How does a small protein grip a surface where greasy side chains lie among charged and polar ones? This site, on a thioesterase domain-containing protein, offers phenylalanine, valine and alanine on its strands, along with arginines, a lysine and several serines. Covering the nonpolar groups is generally favorable, but any polar group stripped of water in the process needs a new partner.

The target sequence is: MSSAAQRQNYTFFHSLRVRWAEVDPQGIVFNGNYLTYLDVATTEYYRQLGMSYPADLLRGGGDLFAVKSTLEYRAPAHFDDWLDIGTRVARLGRSSLVFELGIWRDEQLLTVGELVYVYADANERQSQPLPDWLREKIRAFERQSPVESGTHAE

The starting design, an 89-residue minibinder, is: SEEIEKLLRDINGVIDSIIEKIENGETDSLMDYFALIAANDELLDLLEKQGIKEDSLTYKVKGYTVKVYNNETIYIYDKKGNLVEKHPQ

Here is the predicted structure of the unmutated complex.
Amino acid sequence: MSSAAQRQNYTFFHSLRVRWAEVDPQGIVFNGNYLTYLDVATTEYYRQLGMSYPADLLRGGGDLFAVKSTLEYRAPAHFDDWLDIGTRVARLGRSSLVFELGIWRDEQLLTVGELVYVYADANERQSQPLPDWLREKIRAFERQSPVESGTHAE
Amino acid sequence: SEEIEKLLRDINGVIDSIIEKIENGETDSLMDYFALIAANDELLDLLEKQGIKEDSLTYKVKGYTVKVYNNETIYIYDKKGNLVEKHPQ
């Protein structure tokens, strides 16, 4: 079982209700909407860090670019379900940041996700190191420390 | 291990995309390079867990040689050993 499927690995959860527009004719959430749920959860994760997103990243000269998203659907969500979305940073590279996410309805795991980002200068379109302040905030926040690579490992 | 083998297949896929674009004269590979950087970081993490620490990693795909350095500079050499691509340029 992947680490993303283990509820105890997450310090932070964002909750939302499935809205009518998000379900398909079969009465279940259309698969594409799960990606939006994960994106919303990462934005709320930054808020929990005390970070002003995206302004604090832009001051460092860059922004986060999504390079890969992986979802595994285990069970469907239905209209009006209350979803809890666990979100954690699992890995930090020199410029890369990887989220693991899990979506629960009550105690039932519905979806597992992984989102991979690279911090890059929007104007130069070139990767650059994650800001030290971001690494420090994530380290202080996470119950289970991210795996780190590159020059910023402690 | 199975994790490393799966990751190498993913990396080879990204490199295949870059090579195909080079051979077709296409210039928009930025997101491929970001994907390669992120995947290279994951491989470094797995190698470090095995006690292996590297300053650069080298991949050989379709006769091309791709070197990814720890400063995220990427060099691509063709089958004859000629440098055909550098990121950043």
């Amino acid at each position: 079982m992947s680490s993303a499927a283990q509820r105890q690995n997450y310090t932070f959860f964002h909750s939302l209700r499935v809205r009518w527009a998000e379900v398909d004719p079969q009465g279940i959430v259309f698969n594409g909407n799960y990606l939006t749920y994960l994106d919303v959860a990462t934005t709320e994760y930054y808020r929990q860090l005390g970070m002003s997103y995206p302004a604090d990243l832009l001051r460092g000269g860059g922004d986060l670019f999504a390079v890969k998203s992986t979802l595994e659907y285990r069970a469907p969500a239905h209209f009006d379900d209350w979803l809890d979305i666990g979100t954690r940073v699992a890995r930090l590279g020199r410029s890369s940041l990887v989220f693991e996410l899990g979506i629960w309805r009550d105690e039932q795991l519905l979806t597992v996700g992984e989102l991979v980002y690279v911090y890059a200068d929007a104007n130069e379109r070139q990767s650059q190191p994650l800001p030290d302040w971001l690494r420090e905030k994530i380290r202080a926040f996470e119950r289970q420390s991210p795996v780190e690579s590159g020059t910023h490992a402690e | 291990s199975e994790e490393i083998e799966k990751l190498l297949r993913d990396i080879n896929g990204v490199i295949d995309s870059i090579i195909e674009k080079i051979e077709n004269g296409e210039t928009d590979s930025l997101m491929d390079y970001f994907a390669l950087i992120a995947a290279n970081d994951e491989l470094l993490d797995l190698l470090e867990k095995q006690g292996i620490k590297e300053d650069s990693l080298t991949y050989k795909v379709k006769g091309y040689t791709v070197k990814v350095y720890n400063n995220e500079t990427i060099y691509i050499y063709d089958k004859k050993g000629n440098l055909v691509e550098k990121h950043p340029q």

All structures and changes in binding described here come from computation, not measurement. The binder meets the target mainly through its second helix, with further contacts from its first helix, third strand and tail. Each candidate makes one or more replacements in the current lead, which at first is the starting design.

True or false: with P88S, which replaces a tail proline resting against the target's Q126, the binder is no longer predicted to bind as well as the current lead? True, and the predicted loss is large. No reliable bound arrangement emerges, so there are no new contacts to inspect. Proline restricts the backbone, and serine may leave the tail too mobile to settle against the target.

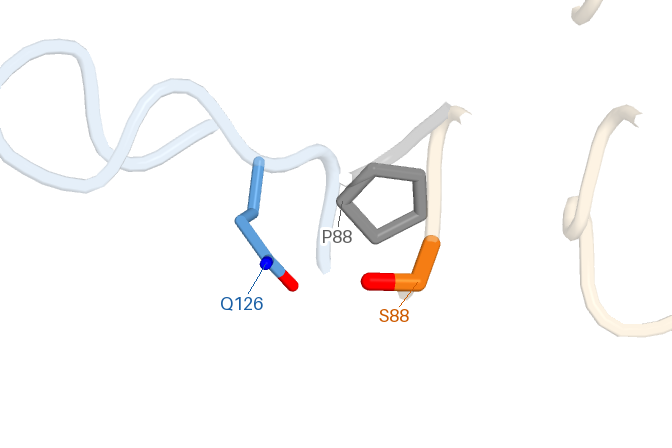
P88S is shown beside the target's Q126, with the old side chain in gray, the new one in orange and the target in blue. In every panel, a dashed line is a polar contact in that particular model; the text follows the consensus of the predictions, so the two can differ.

The binder's E72, on the third strand, forms a salt bridge with the target's R94 and hydrogen bonds with its S95 and S127. Would the E72R candidate be expected to bind less well than the current lead? Yes, weaker binding is predicted. The arginine hydrogen bonds to the target's Q126 and S127 instead, the binder shifts, and binder D41 loses its hydrogen bond to target S96. A positive charge probably sits poorly in the niche beside that target arginine.

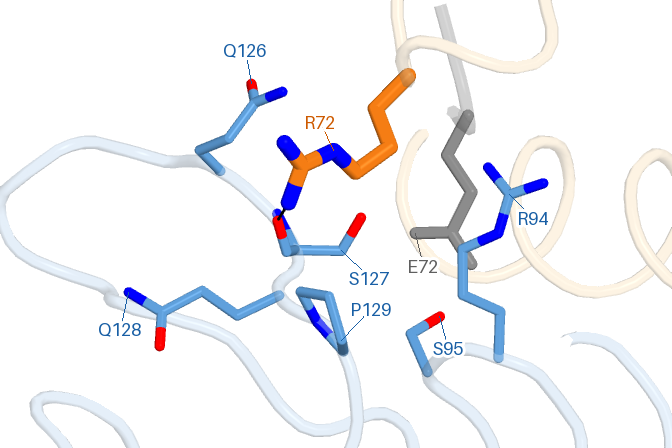
E72R is shown with the target's R94, S95 and Q126 through P129.

Is E72K, which puts lysine in place of that same salt-bridging glutamate, harmful or helpful? Very harmful, according to the prediction. The model cannot place the binder with any certainty. Charge reversal near the target's R94 is again a likely cause, and lysine has fewer ways than arginine to make substitute hydrogen bonds.

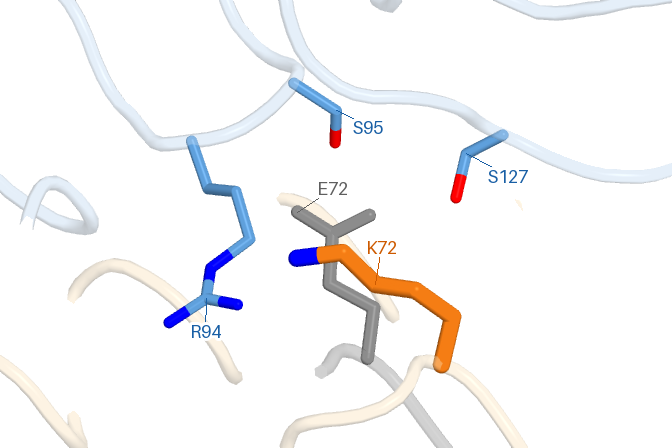
E72K is shown with the target's R94, S95 and S127.

On the binder's second helix, F34 nestles among the target's F65, V118, A120, Q126 and S127, while E42 forms a salt bridge with the target's R91. With F34W/E42R, is predicted binding tightened or loosened? Greatly loosened, by the look of the model, which finds no convincing complex. Tryptophan may be too bulky for the patch, and the new arginine may repel the target's, but the two effects cannot be separated.

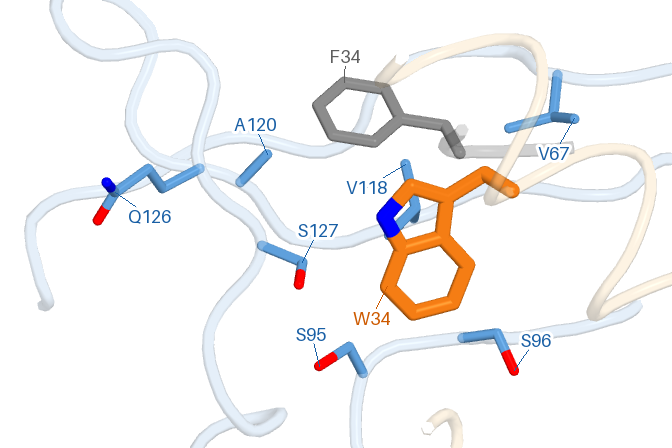
F34W is shown among target residues including V67, V118, A120 and S127.

Is D10Y, which gives up a salt bridge between the binder's first helix and the target's K68, tolerated without loss of predicted affinity? Yes, and predicted affinity even improves. The tyrosine lies against that same lysine, whose charge sits at the end of a long hydrocarbon stem. A ring along that stem may be worth more than an ion pair competing with water. D10Y is carried forward in the current lead.

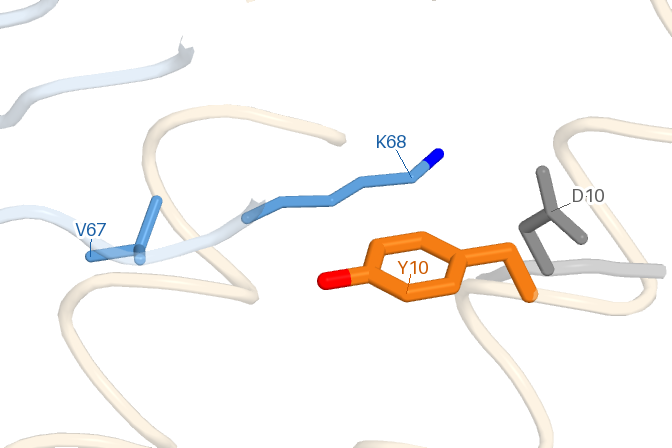
D10Y is shown with the target's V67 and K68.

True or false: with A35Q, at a second-helix alanine that only grazes the target's V67, the binder is expected to bind less well than the current lead? True, it is predicted to bind less well. Glutamine makes fuller contact with the valine, but the binder shifts. Despite some new contacts, binder E72 loses its links to target R94's charge and to target S127, and binder D45 loses its hydrogen bond to target S149. The longer side chain seems to lever the interface out of position.

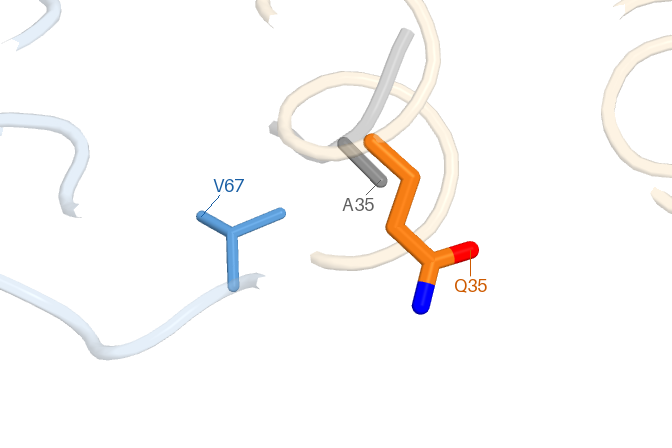
A35Q is shown beside the target's V67.

E72Q keeps the shape of the glutamate facing the target's R94, S95 and S127 but removes its charge. Would this candidate be expected to bind less well than the current lead? Yes, much weaker binding is predicted. Glutamine still touches the target's R94 and hydrogen bonds to its S95 and S96, but the salt bridge and the bond to target S127 are gone. So large a loss from so similar a side chain suggests that the charge matters.

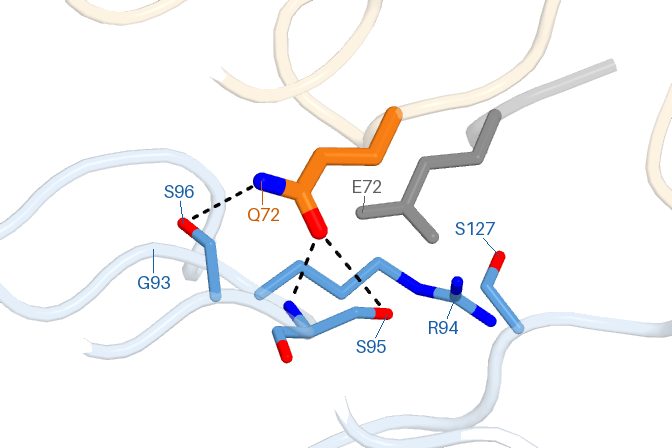
E72Q is shown with the target's G93 through S96 and S127.

Is M31R, which replaces a second-helix methionine lying against the target's F65, harmful or helpful? Harmful, the prediction suggests. Arginine touches the same ring, so the contacts alone do not explain the loss. A charged group may simply be costlier than methionine to hold beside a nonpolar patch.

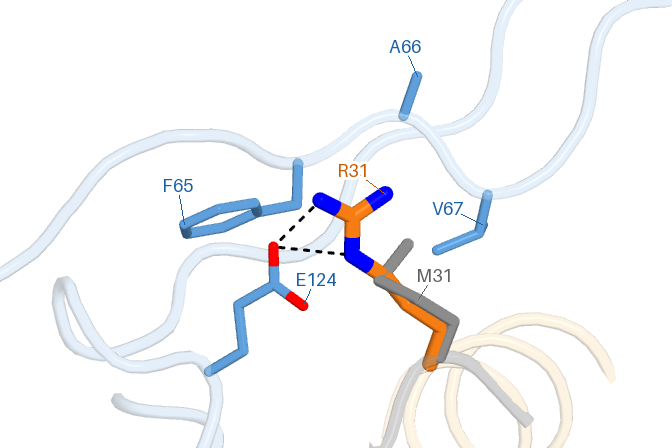
M31R is shown with the target's F65, A66, V67 and E124.

The binder's L30, on the second helix, leans on the target's R125, and its E72 holds the target's R94, S95 and S127. With L30D/E72M, is predicted binding tightened or loosened? Seemingly neither, as computed. The aspartate gains a salt bridge to target R125 while binder D28 loses its own. Methionine spreads over the target's R94, S95 and S127 through P129 without glutamate's polar bonds. Broader packing may make up for those bonds, or one replacement may offset the other. Neither is kept.

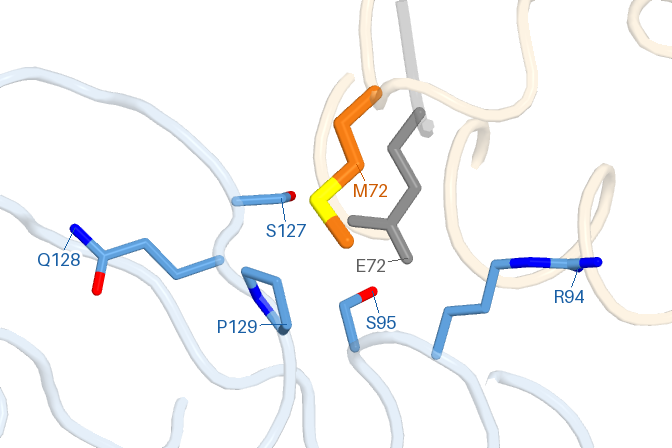
E72M is shown with the target's R94, S95 and S127 through P129.

Is N71Y, at a binder loop residue that just brushes the target's R94, tolerated without loss of computed affinity? No, affinity is predicted to fall. Tyrosine reaches the target's H152 and the binder moves, with its E42 leaving target R91 for target K68 and its D45 leaving target V147. The new contact probably does not repay the disturbance along the second helix.

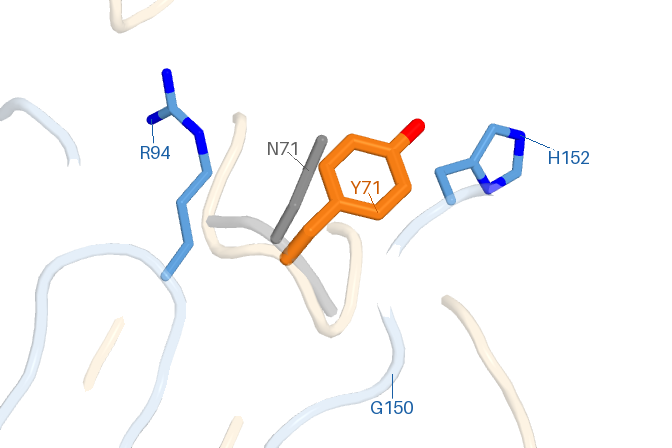
N71Y is shown with the target's R94, G150 and H152, with the old binder laid onto the new pose.

True or false: E72Y/P88H, which replaces both the glutamate paired with the target's R94 and the proline against its Q126, is predicted to weaken binding? True, and by a wide margin in the prediction, which yields no trustworthy placement of the binder. Both positions have already proved sensitive to single replacements, so either change or both could be responsible.

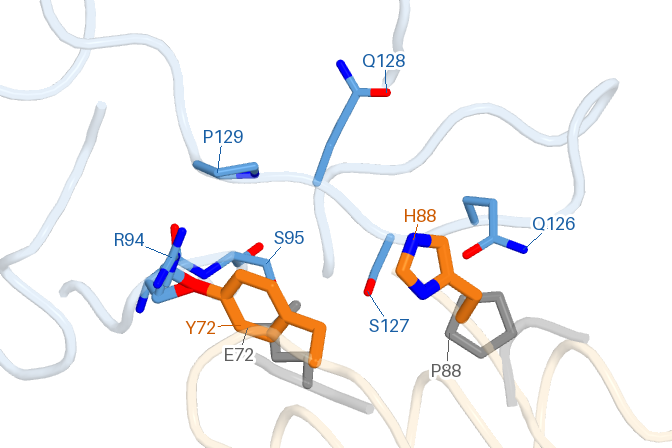
E72Y/P88H is shown with the target's R94, S95 and Q126 through P129.

H87Y replaces a histidine on the binder's fourth strand that scarcely reaches the target's R125. Would this candidate be expected to bind less well than the current lead? No, better binding is predicted. Tyrosine hydrogen bonds to both the backbone and the side chain of the target's S127. Its longer reach plausibly turns a marginal position into an anchor, outweighing a lost hydrogen bond between binder D45 and target S149. H87Y joins D10Y in the current lead.

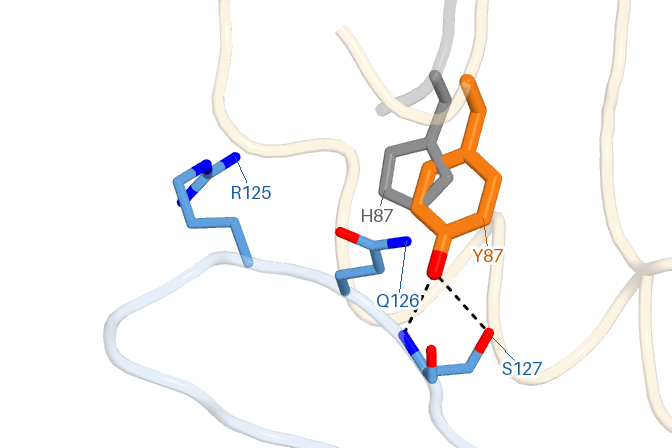
H87Y is shown with the target's R125, Q126 and S127.

Is F34I, which removes the ring seated on the target's F65, V118, A120 and S127, harmful or helpful? Severely harmful, as modelled, and no dependable complex is found. Isoleucine is hydrophobic too, but it is shorter and branches near the backbone, so it probably cannot cover the patch as a flat ring does.

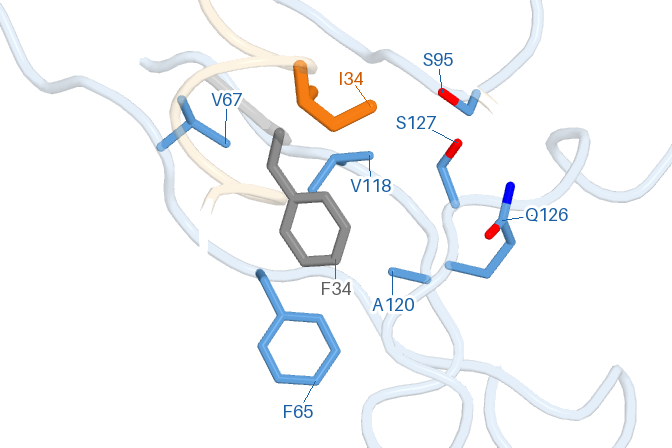
F34I is shown among target residues including F65, V118, A120 and S127.

With N70K, at a binder loop position on the fringe of the target's R94, is computed binding tightened or loosened? Neither, by the look of the prediction. Lysine makes only glancing contact with the target's R94 and G150, and presumably keeps its charge in water. The current lead stays as it is.

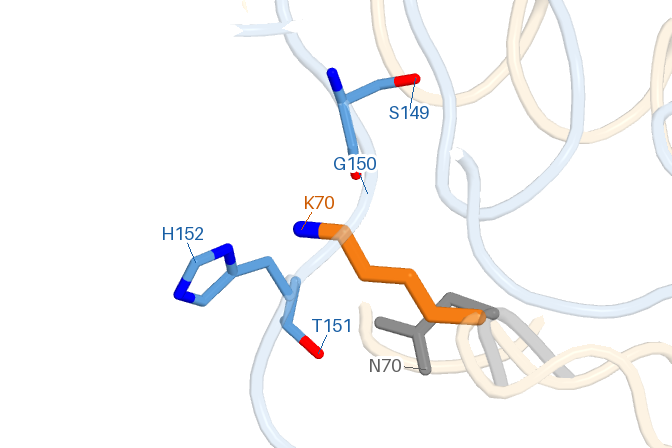
N70K is shown with the target's S149 through H152.

On the binder's second helix, N40 has no lasting contact with the target, while D45 now touches the target's V147 and forms a salt bridge with its R91. Is N40Q/D45I tolerated without loss of predicted affinity? Yes, and computed affinity even rises. The glutamine still finds no steady partner, whereas isoleucine fits against the target's R91, V147 and S149, and binder D41 gains contact with target G93. Nonpolar packing on the valine and the arginine's stem is a plausible explanation, though neither replacement is tested alone. Both enter the current lead.

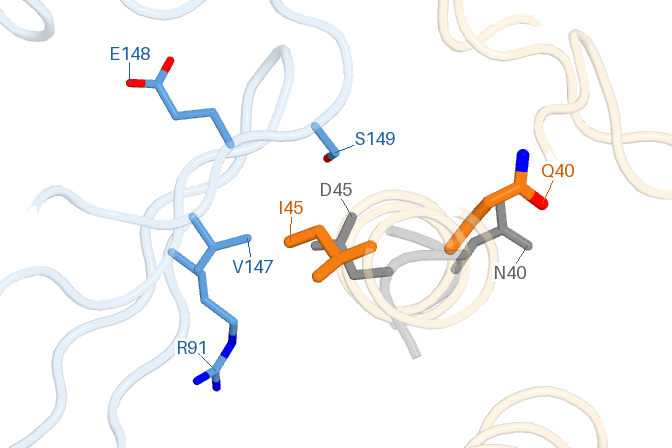
N40Q/D45I is shown with the target's R91, V147, E148 and S149.

True or false: F34M, which trades the ring on the target's F65, V118, A120 and S127 for a flexible chain, is expected to bind less well than the current lead? True, weaker binding is predicted. Methionine keeps the target's F65 and V118 and adds its V67, but loses its A120 and S127. It appears to adapt to part of the patch without matching phenylalanine's breadth.

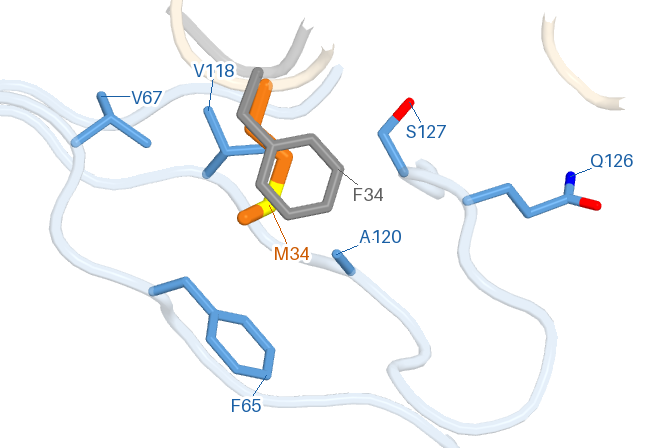
F34M is shown among target residues including F65, V67, V118 and A120.

Y10F takes only the hydroxyl from the tyrosine lying on the target's K68. Would this candidate be expected to bind less well than the current lead? Yes, weaker binding is predicted. Phenylalanine still rests on the lysine, so the contacts offer no clear explanation. The hydroxyl may help the ring suit a partly wet, charged neighborhood.

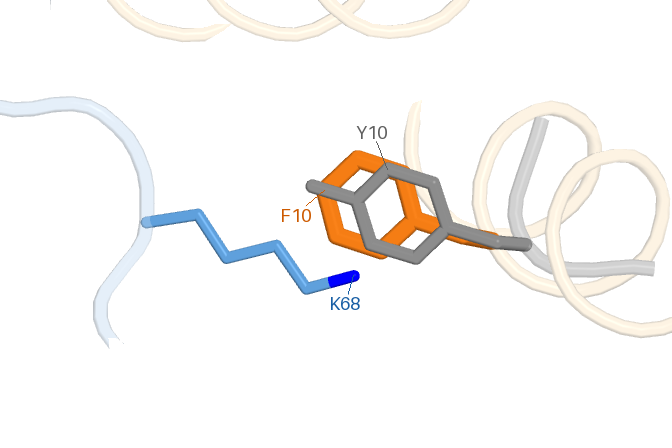
Y10F is shown beside the target's K68.

Is N71D, which puts a negative charge on the loop residue skimming the target's R94, harmful or helpful? Neither, apparently, since predicted binding is about the same. A backbone hydrogen bond to that arginine appears, but no salt bridge. With binder E72 already supplying an acid there, another may add little, and the replacement is not kept.

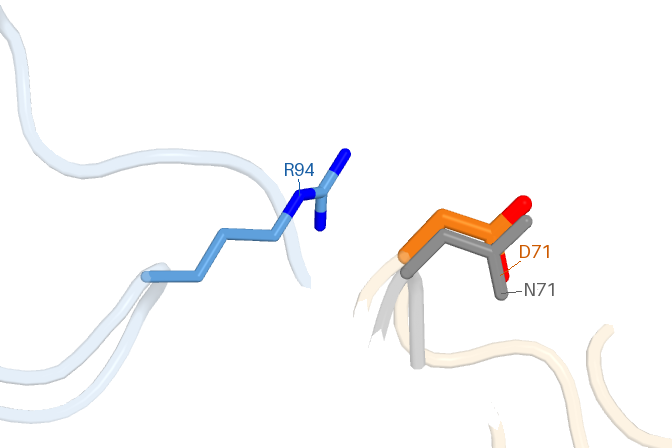
N71D is shown beside the target's R94.

Which design comes out best overall? It is the one carrying D10Y/N40Q/D45I/H87Y, which is predicted to bind far better than the starting design and has a confidently modelled interface.

Its sequence is: SEEIEKLLRYINGVIDSIIEKIENGETDSLMDYFALIAAQDELLILLEKQGIKEDSLTYKVKGYTVKVYNNETIYIYDKKGNLVEKYPQ

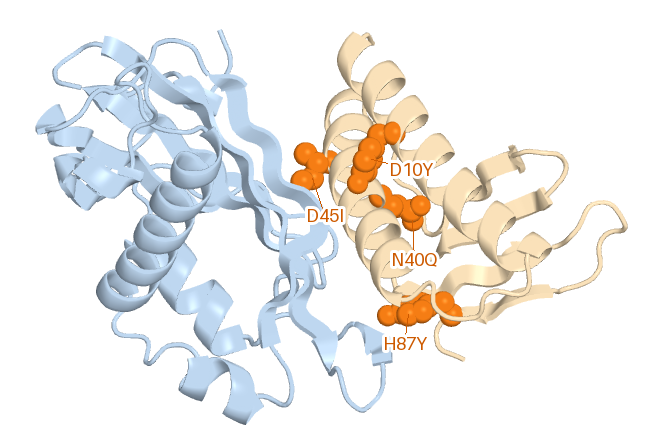
The whole final complex is shown with the target in pale blue, the binder in pale orange and the side chains that differ from the start as orange spheres.

What, then, does this target want from a binder? The predictions favor a well-fitted nonpolar anchor together with a precise polar one. At binder position 34, phenylalanine covers the target's F65, V118 and A120 and fares better than isoleucine or methionine. At position 72, glutamate pairs with the target's R94 and hydrogen bonds to its S95 and S127. Methionine is the only alternative tried there that holds level, and it is seen only alongside L30D. The predictions also favor keeping the binder's M31 and P88.

Around these anchors, they favor tyrosine at binder position 10 against the target's K68, tyrosine at 87 bonding to the target's S127 and, in company with N40Q, isoleucine at 45 against the target's R91 and V147. The binder's D28 and E42 supply salt bridges to target R125 and R91, respectively, but the target's basic residues offer surfaces for packing as well as charges to pair with. The predictions argue against a positive charge at binder position 31 or 72, a neutral amide at 72, and added bulk such as glutamine at 35 or tyrosine at 71, where a local contact is gained as the rest of the interface shifts.